# Interface mutations in a minibinder for citrate lyase holo-[acyl-carrier protein] synthase

Target sequence: MVDVFSEGIKQDIVHVLKNRDSRVMEQQMLFRNLNKHQSLVSAKLNIPGPVKNNIYLAEMFSIGLKEFLKGMDIDYQLIRDVATGPEAFVIIEGNASSVKKTAIKFEDNNELGRLFDIDVLISEGDALKPLSRSNFNEPERKCLLCGKPAKVCARSRNHSVEEMQLFINKLINRKLEFSWN

Starting binder sequence: KRTFEGISELAEYLIEKIRSGEYDLSDEGVREYIINNLFLLVNYLDDLEEQKKALAAVEQVFREHDQ

In silico complex, binder last:
């Protein structure tokens, strides 16, 4: 059994902010070139704490992304393996609503999907904005640990980073164990 | 534990604690606590502009301390 969070370089807030700007910039560049039958997907992991990437997290991202994209008509894919977390930008043939419904199912029902943040991006006014679950009458994302809405747990700081990391460590070790056996 | 309506309110709270001296940024444990609180909310909030503003505000305070 591996200790996933013992590996990787802890990120500081400056690096996180710079990477967020870079990610938004990439999304805007790709969105400008979409035709009306394409959807822009931005995928990353929701990993608590300052360790955002290592070989285990990158492997889980690769596996989960392949499962999410299975059967989709991919026109373009860019993977960025950066210290602030693996990221993917994918242009898919199909309307944004259909892709978002698939993303919600993946995020809710797939074991690895629970670690994913899959944004399907639309233009609202002149701003690039992710579609929301409420647009599809879907409940908010649930906490990994307790099943309450994740935003409610986060706002109350109901679970520590360490508790959430322990849960994720068990999940990854189960997935690695099944993959090798 | 206090509940925050969003990352902006949490950021304002943390900054107030730093500026009052209650949170001492020369203490690595305090820095880690602040960072972990922010990371708890960052993963779950969808408003990119609010998130950018909140994180930028905290980063500015860290930068002021480190000068």
């Amino acid at each position: 059994m591996v200790d996933v969070f013992s590996e990787g370089i802890k990120q500081d807030i400056v690096h996180v902010l710079k990477n967020r700007d870079s990610r938004v910039m990439e999304q805007q560049m790709l969105f400008r070139n979409l035709n009306k039958h394409q959807s822009l997907v931005s995928a990353k992991l929701n990993i608590p704490g300052p360790v955002k990437n290592n070989i285990y997290l990158a492997e889980m991202f690769s596996i989960g992304l392949k499962e999410f994209l299975k059967g989709m008509d991919i026109d373009y894919q860019l993977i960025r393996d950066v210290a602030t977390g693996p990221e993917a930008f994918v242009i898919i043939e199909g309307n944004a609503s259909s892709v978002k419904k698939t993303a919600i199912k993946f995020e809710d029902n797939n074991e690895l999907g629970r670690l994913f943040d899959i944004d399907v991006l639309i233009s609202e006014g002149d701003a690039l904005k992710p579609l929301s679950r409420s647009n599809f009458n879907e409940p908010e994302r649930k906490c990994l640990l307790c099943g309450k809405p994740a935003k409610v747990c986060a706002r109350s700081r109901n679970h520590s980073v360490e508790e959430m990391q322990l849960f994720i460590n068990k999940l990854i070790n189960r997935k690695l164990e099944f993959s090798w056996n | 534990k206090r509940t925050f309506e969003g990352i902006s309110e949490l950021a304002e709270y943390l900054i107030e604690k730093i500026r009052s001296g209650e949170y001492d940024l020369s203490d690595e444990g305090v820095r880690e606590y602040i960072i972990n609180n922010l990371f708890l909310l960052v993963n779950y909030l969808d408003d990119l502009e609010e998130q950018k503003k909140a994180l930028a505000a905290v980063e500015q305070v860290f930068r002021e301390h480190d000068q």

The target is citrate lyase holo-[acyl-carrier protein] synthase from Companilactobacillus, and the minibinder has 67 residues. The site combines the target's helical stretch from Ile13 to Asp21, its loop from Asn46 to Lys52, and its helices and loops between Arg141 and Met164. Nothing here is measured; all structures and outcomes are computed predictions.

Each candidate is made from the best design so far, called the baseline, and compared with it.

## Y44E

Glutamate replaces Tyr44 in binder helix 2. The starting design has no reliable placement on the target, so the tyrosine's contacts are unknown. Predicted binding is improved, and Y44E enters the baseline. Glu44 rests against target Ala150, Lys151 and Ala154, a patch that may suit a flexible chain better than a bulky ring.

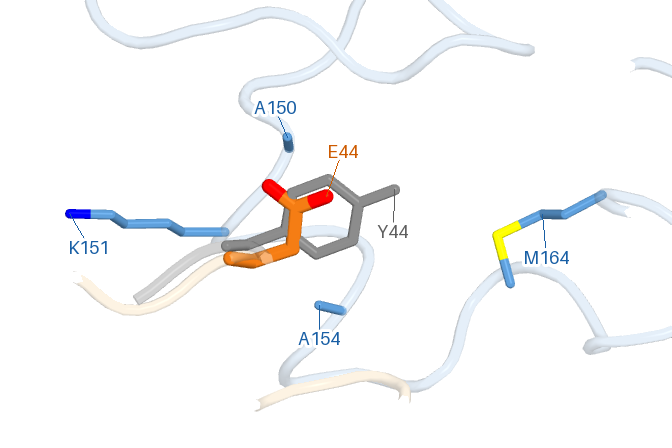
Y44E beside target Ala150, Lys151, Ala154 and Met164, with the old side chain gray, the new one orange and target residues blue. In every panel, a dashed line is a polar contact in that particular model; the text counts only contacts that most of the models share.

## Q51W, K52N and V58Y

These mutations lie in binder helix 3, where Gln51 hydrogen-bonds to target Arg20, Lys52 forms a salt bridge with target Asp21, and Val58 contacts target Ile13. The candidate is far inferior by the score and is discarded. Its position on the target becomes uncertain. Lost polar pairings and crowding by the new rings are both plausible causes, but their effects cannot be separated.

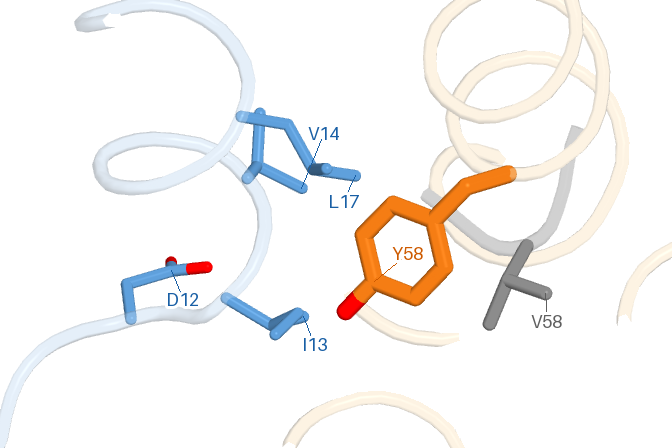
V58Y with target Asp12, Ile13, Val14 and Leu17.

## K1I, F4Y and E5D

This candidate alters the binder's N-terminal loop. Lys1 lies against target Arg157 and hydrogen-bonds to its backbone. Phe4 also contacts that arginine and shares a backbone hydrogen bond with target Arg155, which binder Glu5 only grazes.

Predicted binding is reduced, so the baseline stands. No dependable model of the complex emerges. Losing the lysine's interactions may matter, although no mutation is tested alone.

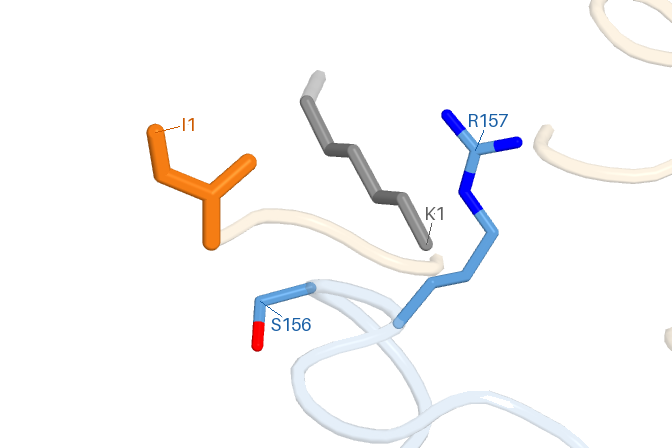
K1I near target Ser156 and Arg157, with the variant superimposed on the earlier design's pose.

## D46W

Binder Asp46, a loop residue that forms a salt bridge with target Lys151, becomes tryptophan. The mutation is predicted to be highly damaging and is dropped. The binder has no well-defined placement, probably because a large neutral ring cannot replace the carboxylate as a partner for lysine.

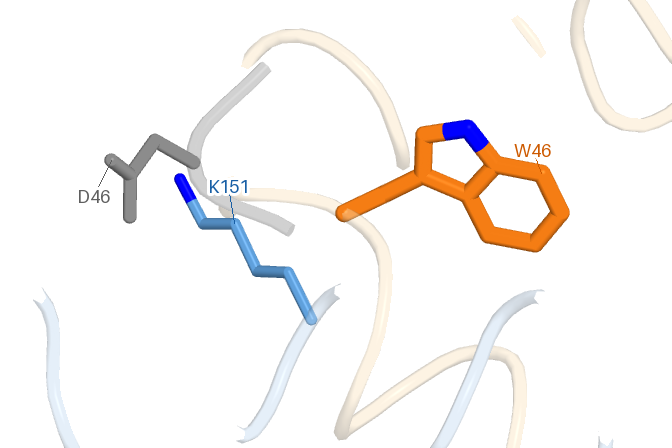
D46W and target Lys151, with the variant overlaid on the earlier design's pose.

## L41M

Leu41 in binder helix 2 sits against target Ala154 and Arg155. With methionine there, predicted binding is essentially unchanged, and the baseline keeps leucine.

The binder shifts, bringing Met41 against target Val16. Binder Lys1 loses its packing and Tyr33 its hydrogen bond with target Arg157, while binder Ile35 leaves target Ile13. The new nonpolar contact may offset these losses, so a similar outcome need not mean an identical interface.

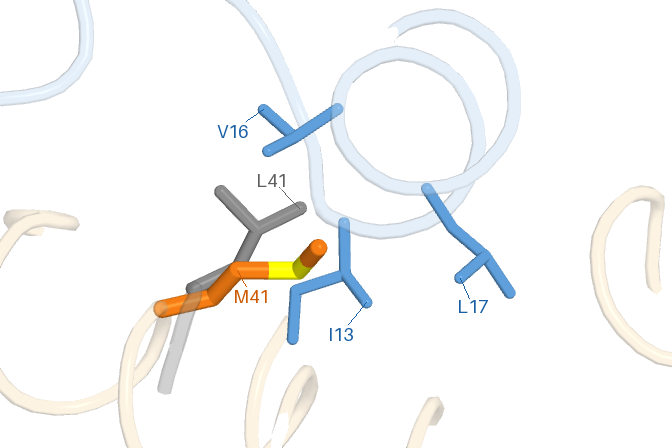
L41M with target Ile13, Val16 and Leu17, the old binder superimposed on the new pose.

## T3I

In the binder's N-terminal loop, Thr3 nestles against target Arg155 and Ser156. Isoleucine keeps its branched shape but is larger and has no hydroxyl. This candidate is inferior by the score, and threonine stays. The complex can no longer be modelled reliably; the extra nonpolar bulk may fit this polar surface poorly.

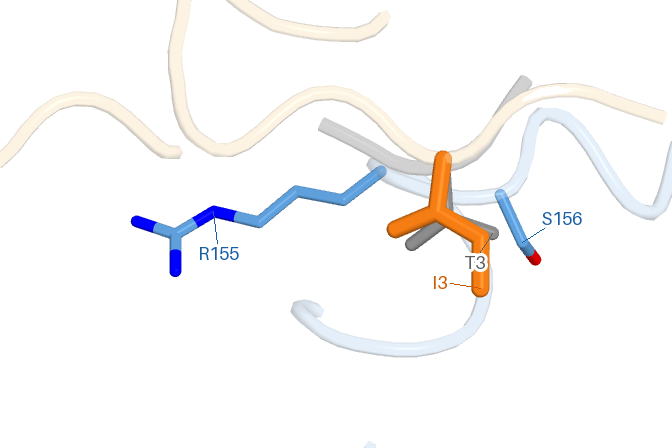
T3I beside target Arg155 and Ser156.

## E44M

Methionine replaces Glu44 of binder helix 2, which touches target Ala150, Lys151 and Ala154. The mutation is predicted to be tolerated, with no clear gain, so glutamate remains. Met44 still meets the alanines but not the lysine, and binder Leu55 gains contact with target Ile13. Since a neutral residue does about as well, glutamate's advantage over tyrosine likely owes more to shape and flexibility than to charge.

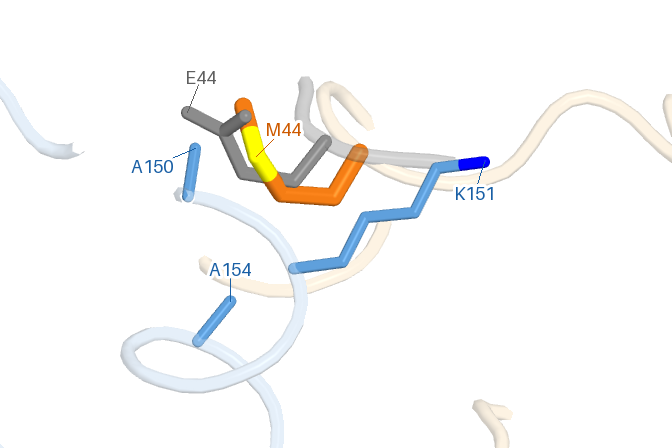
E44M with target Ala150, Lys151 and Ala154.

## T3S

Binder Thr3, in the loop against target Arg155 and Ser156, now becomes serine, keeping its hydroxyl and losing a methyl group. Predicted binding is reduced and the baseline holds. The variant lacks a trustworthy placement. Taken with T3I, this suggests that the position benefits from threonine's particular combination of size, branching and polarity.

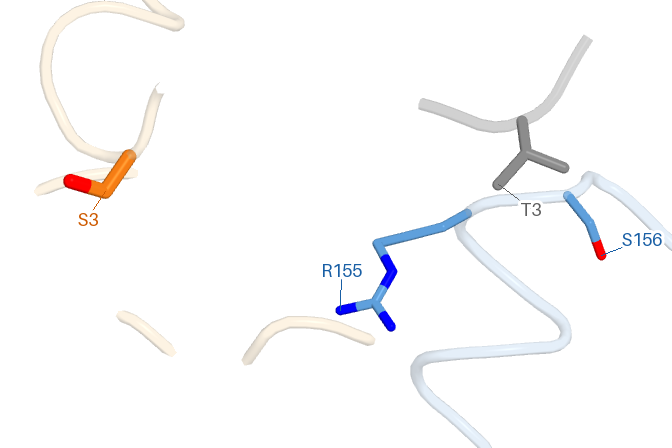
T3S near target Arg155 and Ser156, with the variant overlaid on the earlier design's pose.

## E59D

Glu59 in binder helix 3 lies against target Ile13 and Val14. Shortening it to aspartate leaves predicted binding about the same, and the mutation is not adopted. Asp59 reaches only target Ile13, while binder Leu40 gains contact with target Val161 and binder Lys52 with target Arg20. The charge is conserved, and the packing changes may cancel out.

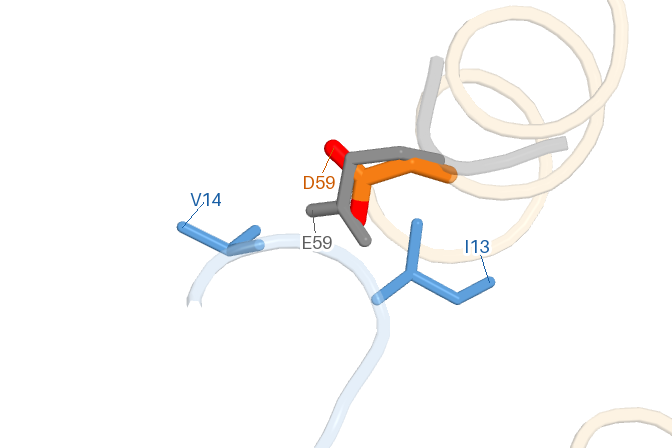
E59D beside target Ile13 and Val14.

## N43T

Threonine replaces Asn43 in binder helix 2, a residue that contacts target Asn46 and hydrogen-bonds to the backbone of target Ile47. Predicted binding is sharply reduced, and the candidate is set aside. No clear binding arrangement remains. Threonine may be too short to reach the target loop, and its branching close to the backbone is generally unfavorable in a helix.

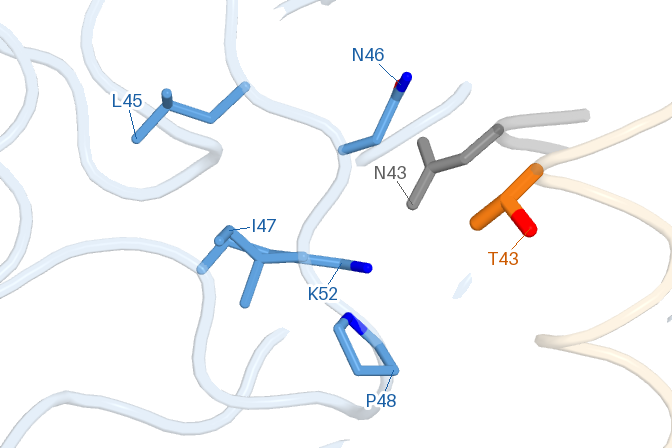
N43T with target Leu45, Asn46, Ile47, Pro48 and Lys52.

## G6N, N43D and L55V

Binder Gly6 is a loop residue without persistent target contact. Asn43 in binder helix 2 engages target Asn46 and the Ile47 backbone, and Leu55 in binder helix 3 touches target Leu17. With all three mutated, the candidate is far superior by the score and becomes the baseline.

Asp43 hydrogen-bonds to the backbone of target Gly49 and forms a salt bridge with target Lys52. Val55 meets target Ile13 as well as Leu17, whereas Asn6 has no lasting contact. Elsewhere, binder Asn36 gains a hydrogen bond to target Glu162, and binder Phe39 settles against target Ile13 and Gly49. The binder gives up the Tyr33 hydrogen bond to target Arg157, along with the packing of Ile35 against target Ile13 and of Leu41 against target Ala154.

The new charge pair and a closer fit along the target helix are plausible reasons, but no single mutation can be credited.

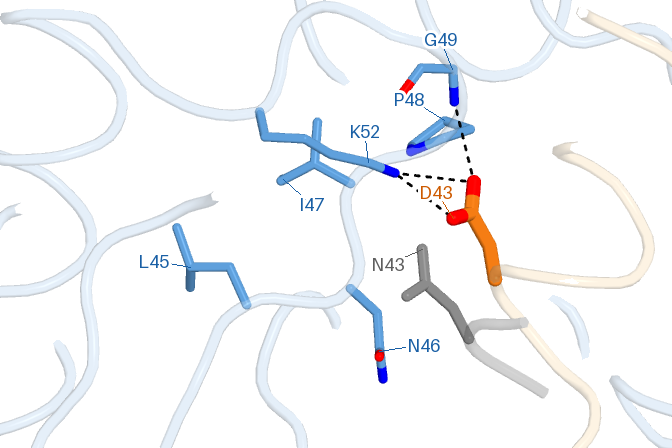
N43D with target Leu45 through Gly49 and target Lys52.

## E59L

In the current baseline, Glu59 of binder helix 3 sits close to the similarly charged target Asp12. Replacing it with leucine is predicted to be advantageous, and E59L is carried forward. Leu59 only brushes target Val14, while binder Val42 gains contact with target Leu17. Relief of charge repulsion seems a likelier reason than packing by the leucine itself, consistent with the lack of gain from E59D, which keeps the charge.

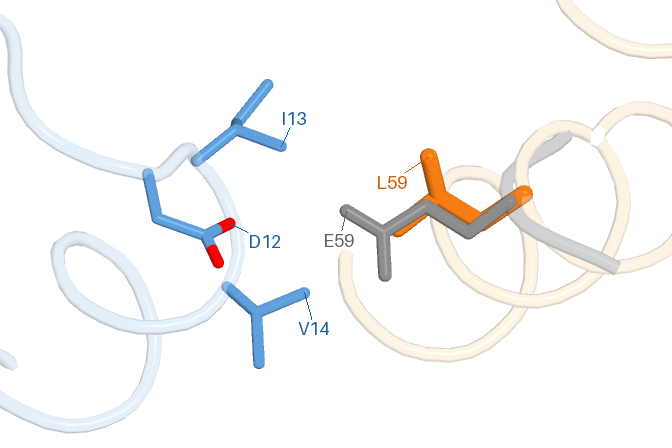
E59L beside target Asp12, Ile13 and Val14.

## R2E

This mutation reverses the charge of binder Arg2, a loop residue in marginal contact with target Arg155, Ser156 and Arg157. Predicted binding is effectively unchanged, so arginine stays. Glu2 skims target Arg155 and Ser156, and binder Thr3 loses contact with that serine. The side chain is probably too loosely engaged for its charge to matter much.

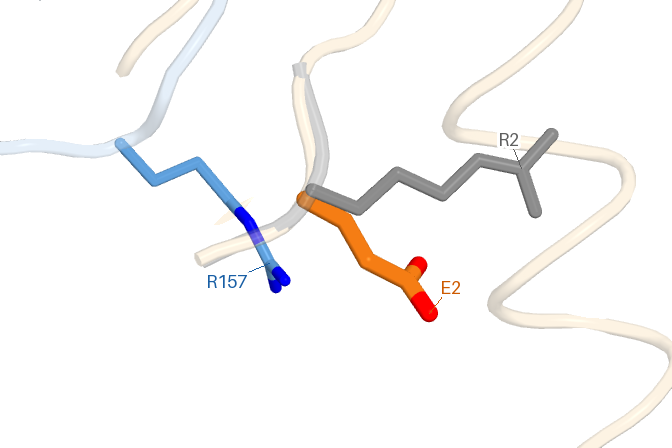
R2E and target Arg157.

## R2Q, Y33D and F39N

Binder Arg2 lightly touches target Arg155 through Arg157 from its loop. In binder helix 2, Tyr33 grazes target Arg157, and Phe39 lies among target Ile13, Val16, Gly49, Pro50 and Lys52. Together the mutations are predicted to be severely damaging, and none is kept. The binder cannot be placed with confidence. Loss of the ring spanning the target's helix and loop is the likeliest cause, though the other mutations may contribute.

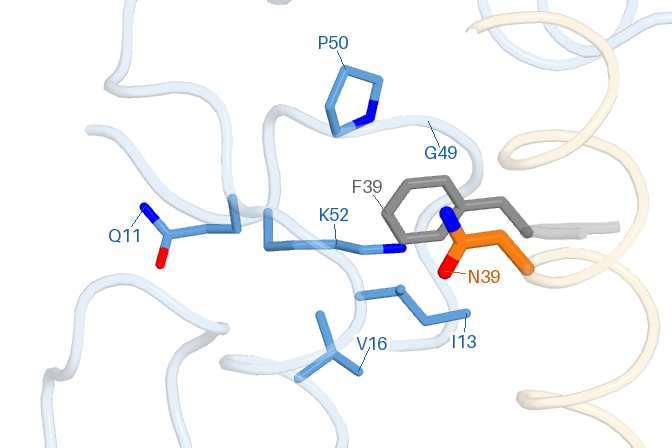
F39N among target Gln11, Ile13, Val16, Gly49, Pro50 and Lys52.

## F4N, L38Y and L41W

Binder loop residue Phe4 rests on target Arg157 and makes a backbone hydrogen bond with target Arg155. In binder helix 2, Leu38 has slight contact with target Ile13, as does Leu41 with target Ala154, Arg155 and Arg157. By the score, this candidate is far inferior, and the baseline is retained. Its contacts cannot be assigned reliably. Larger rings on helix 2 may crowd the interface or the binder's own core, while F4N removes an aromatic partner for arginine.

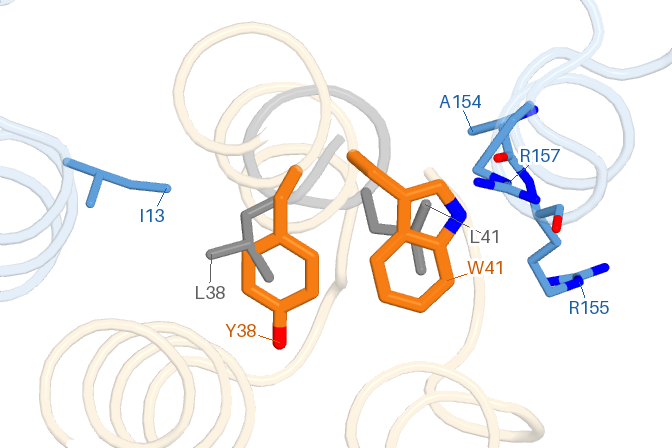
L41W and L38Y near target Ile13, Ala154, Arg155 and Arg157, with the variant superimposed on the earlier design's pose.

## N36D, L45H and L59V

Asn36 in binder helix 2 contacts target Val161 and hydrogen-bonds to target Glu162. Binder loop residue Leu45 leans on target Lys151, and Leu59 in binder helix 3 brushes target Val14. The combination reduces predicted binding and is not retained.

Asp36 still meets target Val161 but loses the hydrogen bond. His45 leaves target Lys151 and only grazes target Arg20, while Val59 stays in marginal contact with target Val14. An acid in place of a hydrogen-bond donor near glutamate may be costly, as may the lost leucine packing, but neither effect is isolated.

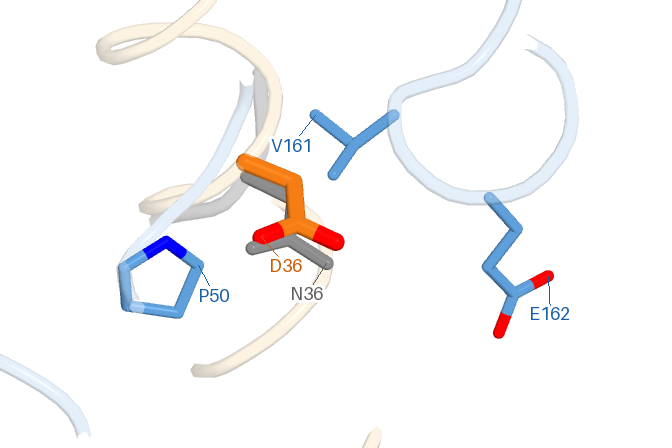
N36D with target Pro50, Val161 and Glu162.

## G6N, N43D, Y44E, L55V and E59L combined

The best design in the series carries these five mutations. It is far superior to the start by the score, and its interface is predicted with confidence.

Final binder sequence: KRTFENISELAEYLIEKIRSGEYDLSDEGVREYIINNLFLLVDELDDLEEQKKAVAAVLQVFREHDQ

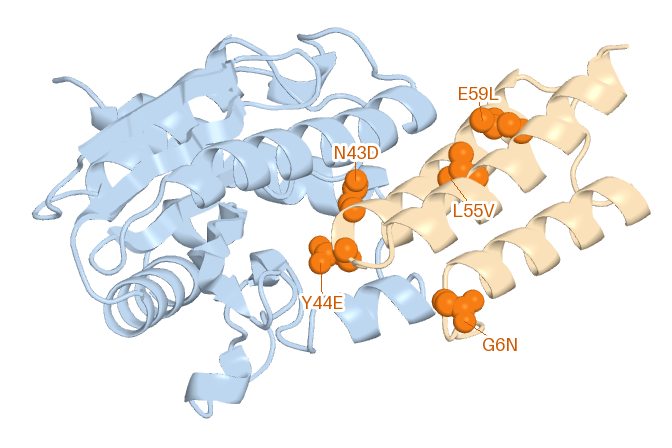
The whole final complex, with the target pale blue, the binder pale orange and side chains that differ from the start as orange spheres.

## What the predictions favor

The predictions favor a nonpolar center surrounded by matched polar groups. In the final model, the binder's aromatic Phe39 spans target Ile13, Val16 and the loop around Pro50, while its compact Val42 and Val55 cover target Ile13 and Leu17. Binder Leu40, Leu45 and Leu48 extend the packing.

Acids on the binder face basic target residues: Asp43 pairs with target Lys52, Asp46 with target Lys151, and Glu44 with target Arg141, although methionine serves about as well at position 44 in an earlier baseline. Binder Glu32 also pairs with target Lys10, an interaction no mutation tests. Binder Gln51 and Lys52 provide polar partners for target Arg20 and Asp21, and the amide of binder Asn36 suits target Glu162. The binder's Lys1, Thr3 and Phe4 hold target Arg155 through Arg157, with threonine preferred over both serine and isoleucine.

The predictions argue against tyrosine at binder position 44, threonine at 43, tryptophan at 46, and an acid at 59 near target Asp12. Less certainly, because the mutations come in groups, they also disfavor an acid at binder position 36, small polar replacements for Phe4 or Phe39, and bulky aromatic rings at positions 38, 41, 51 and 58.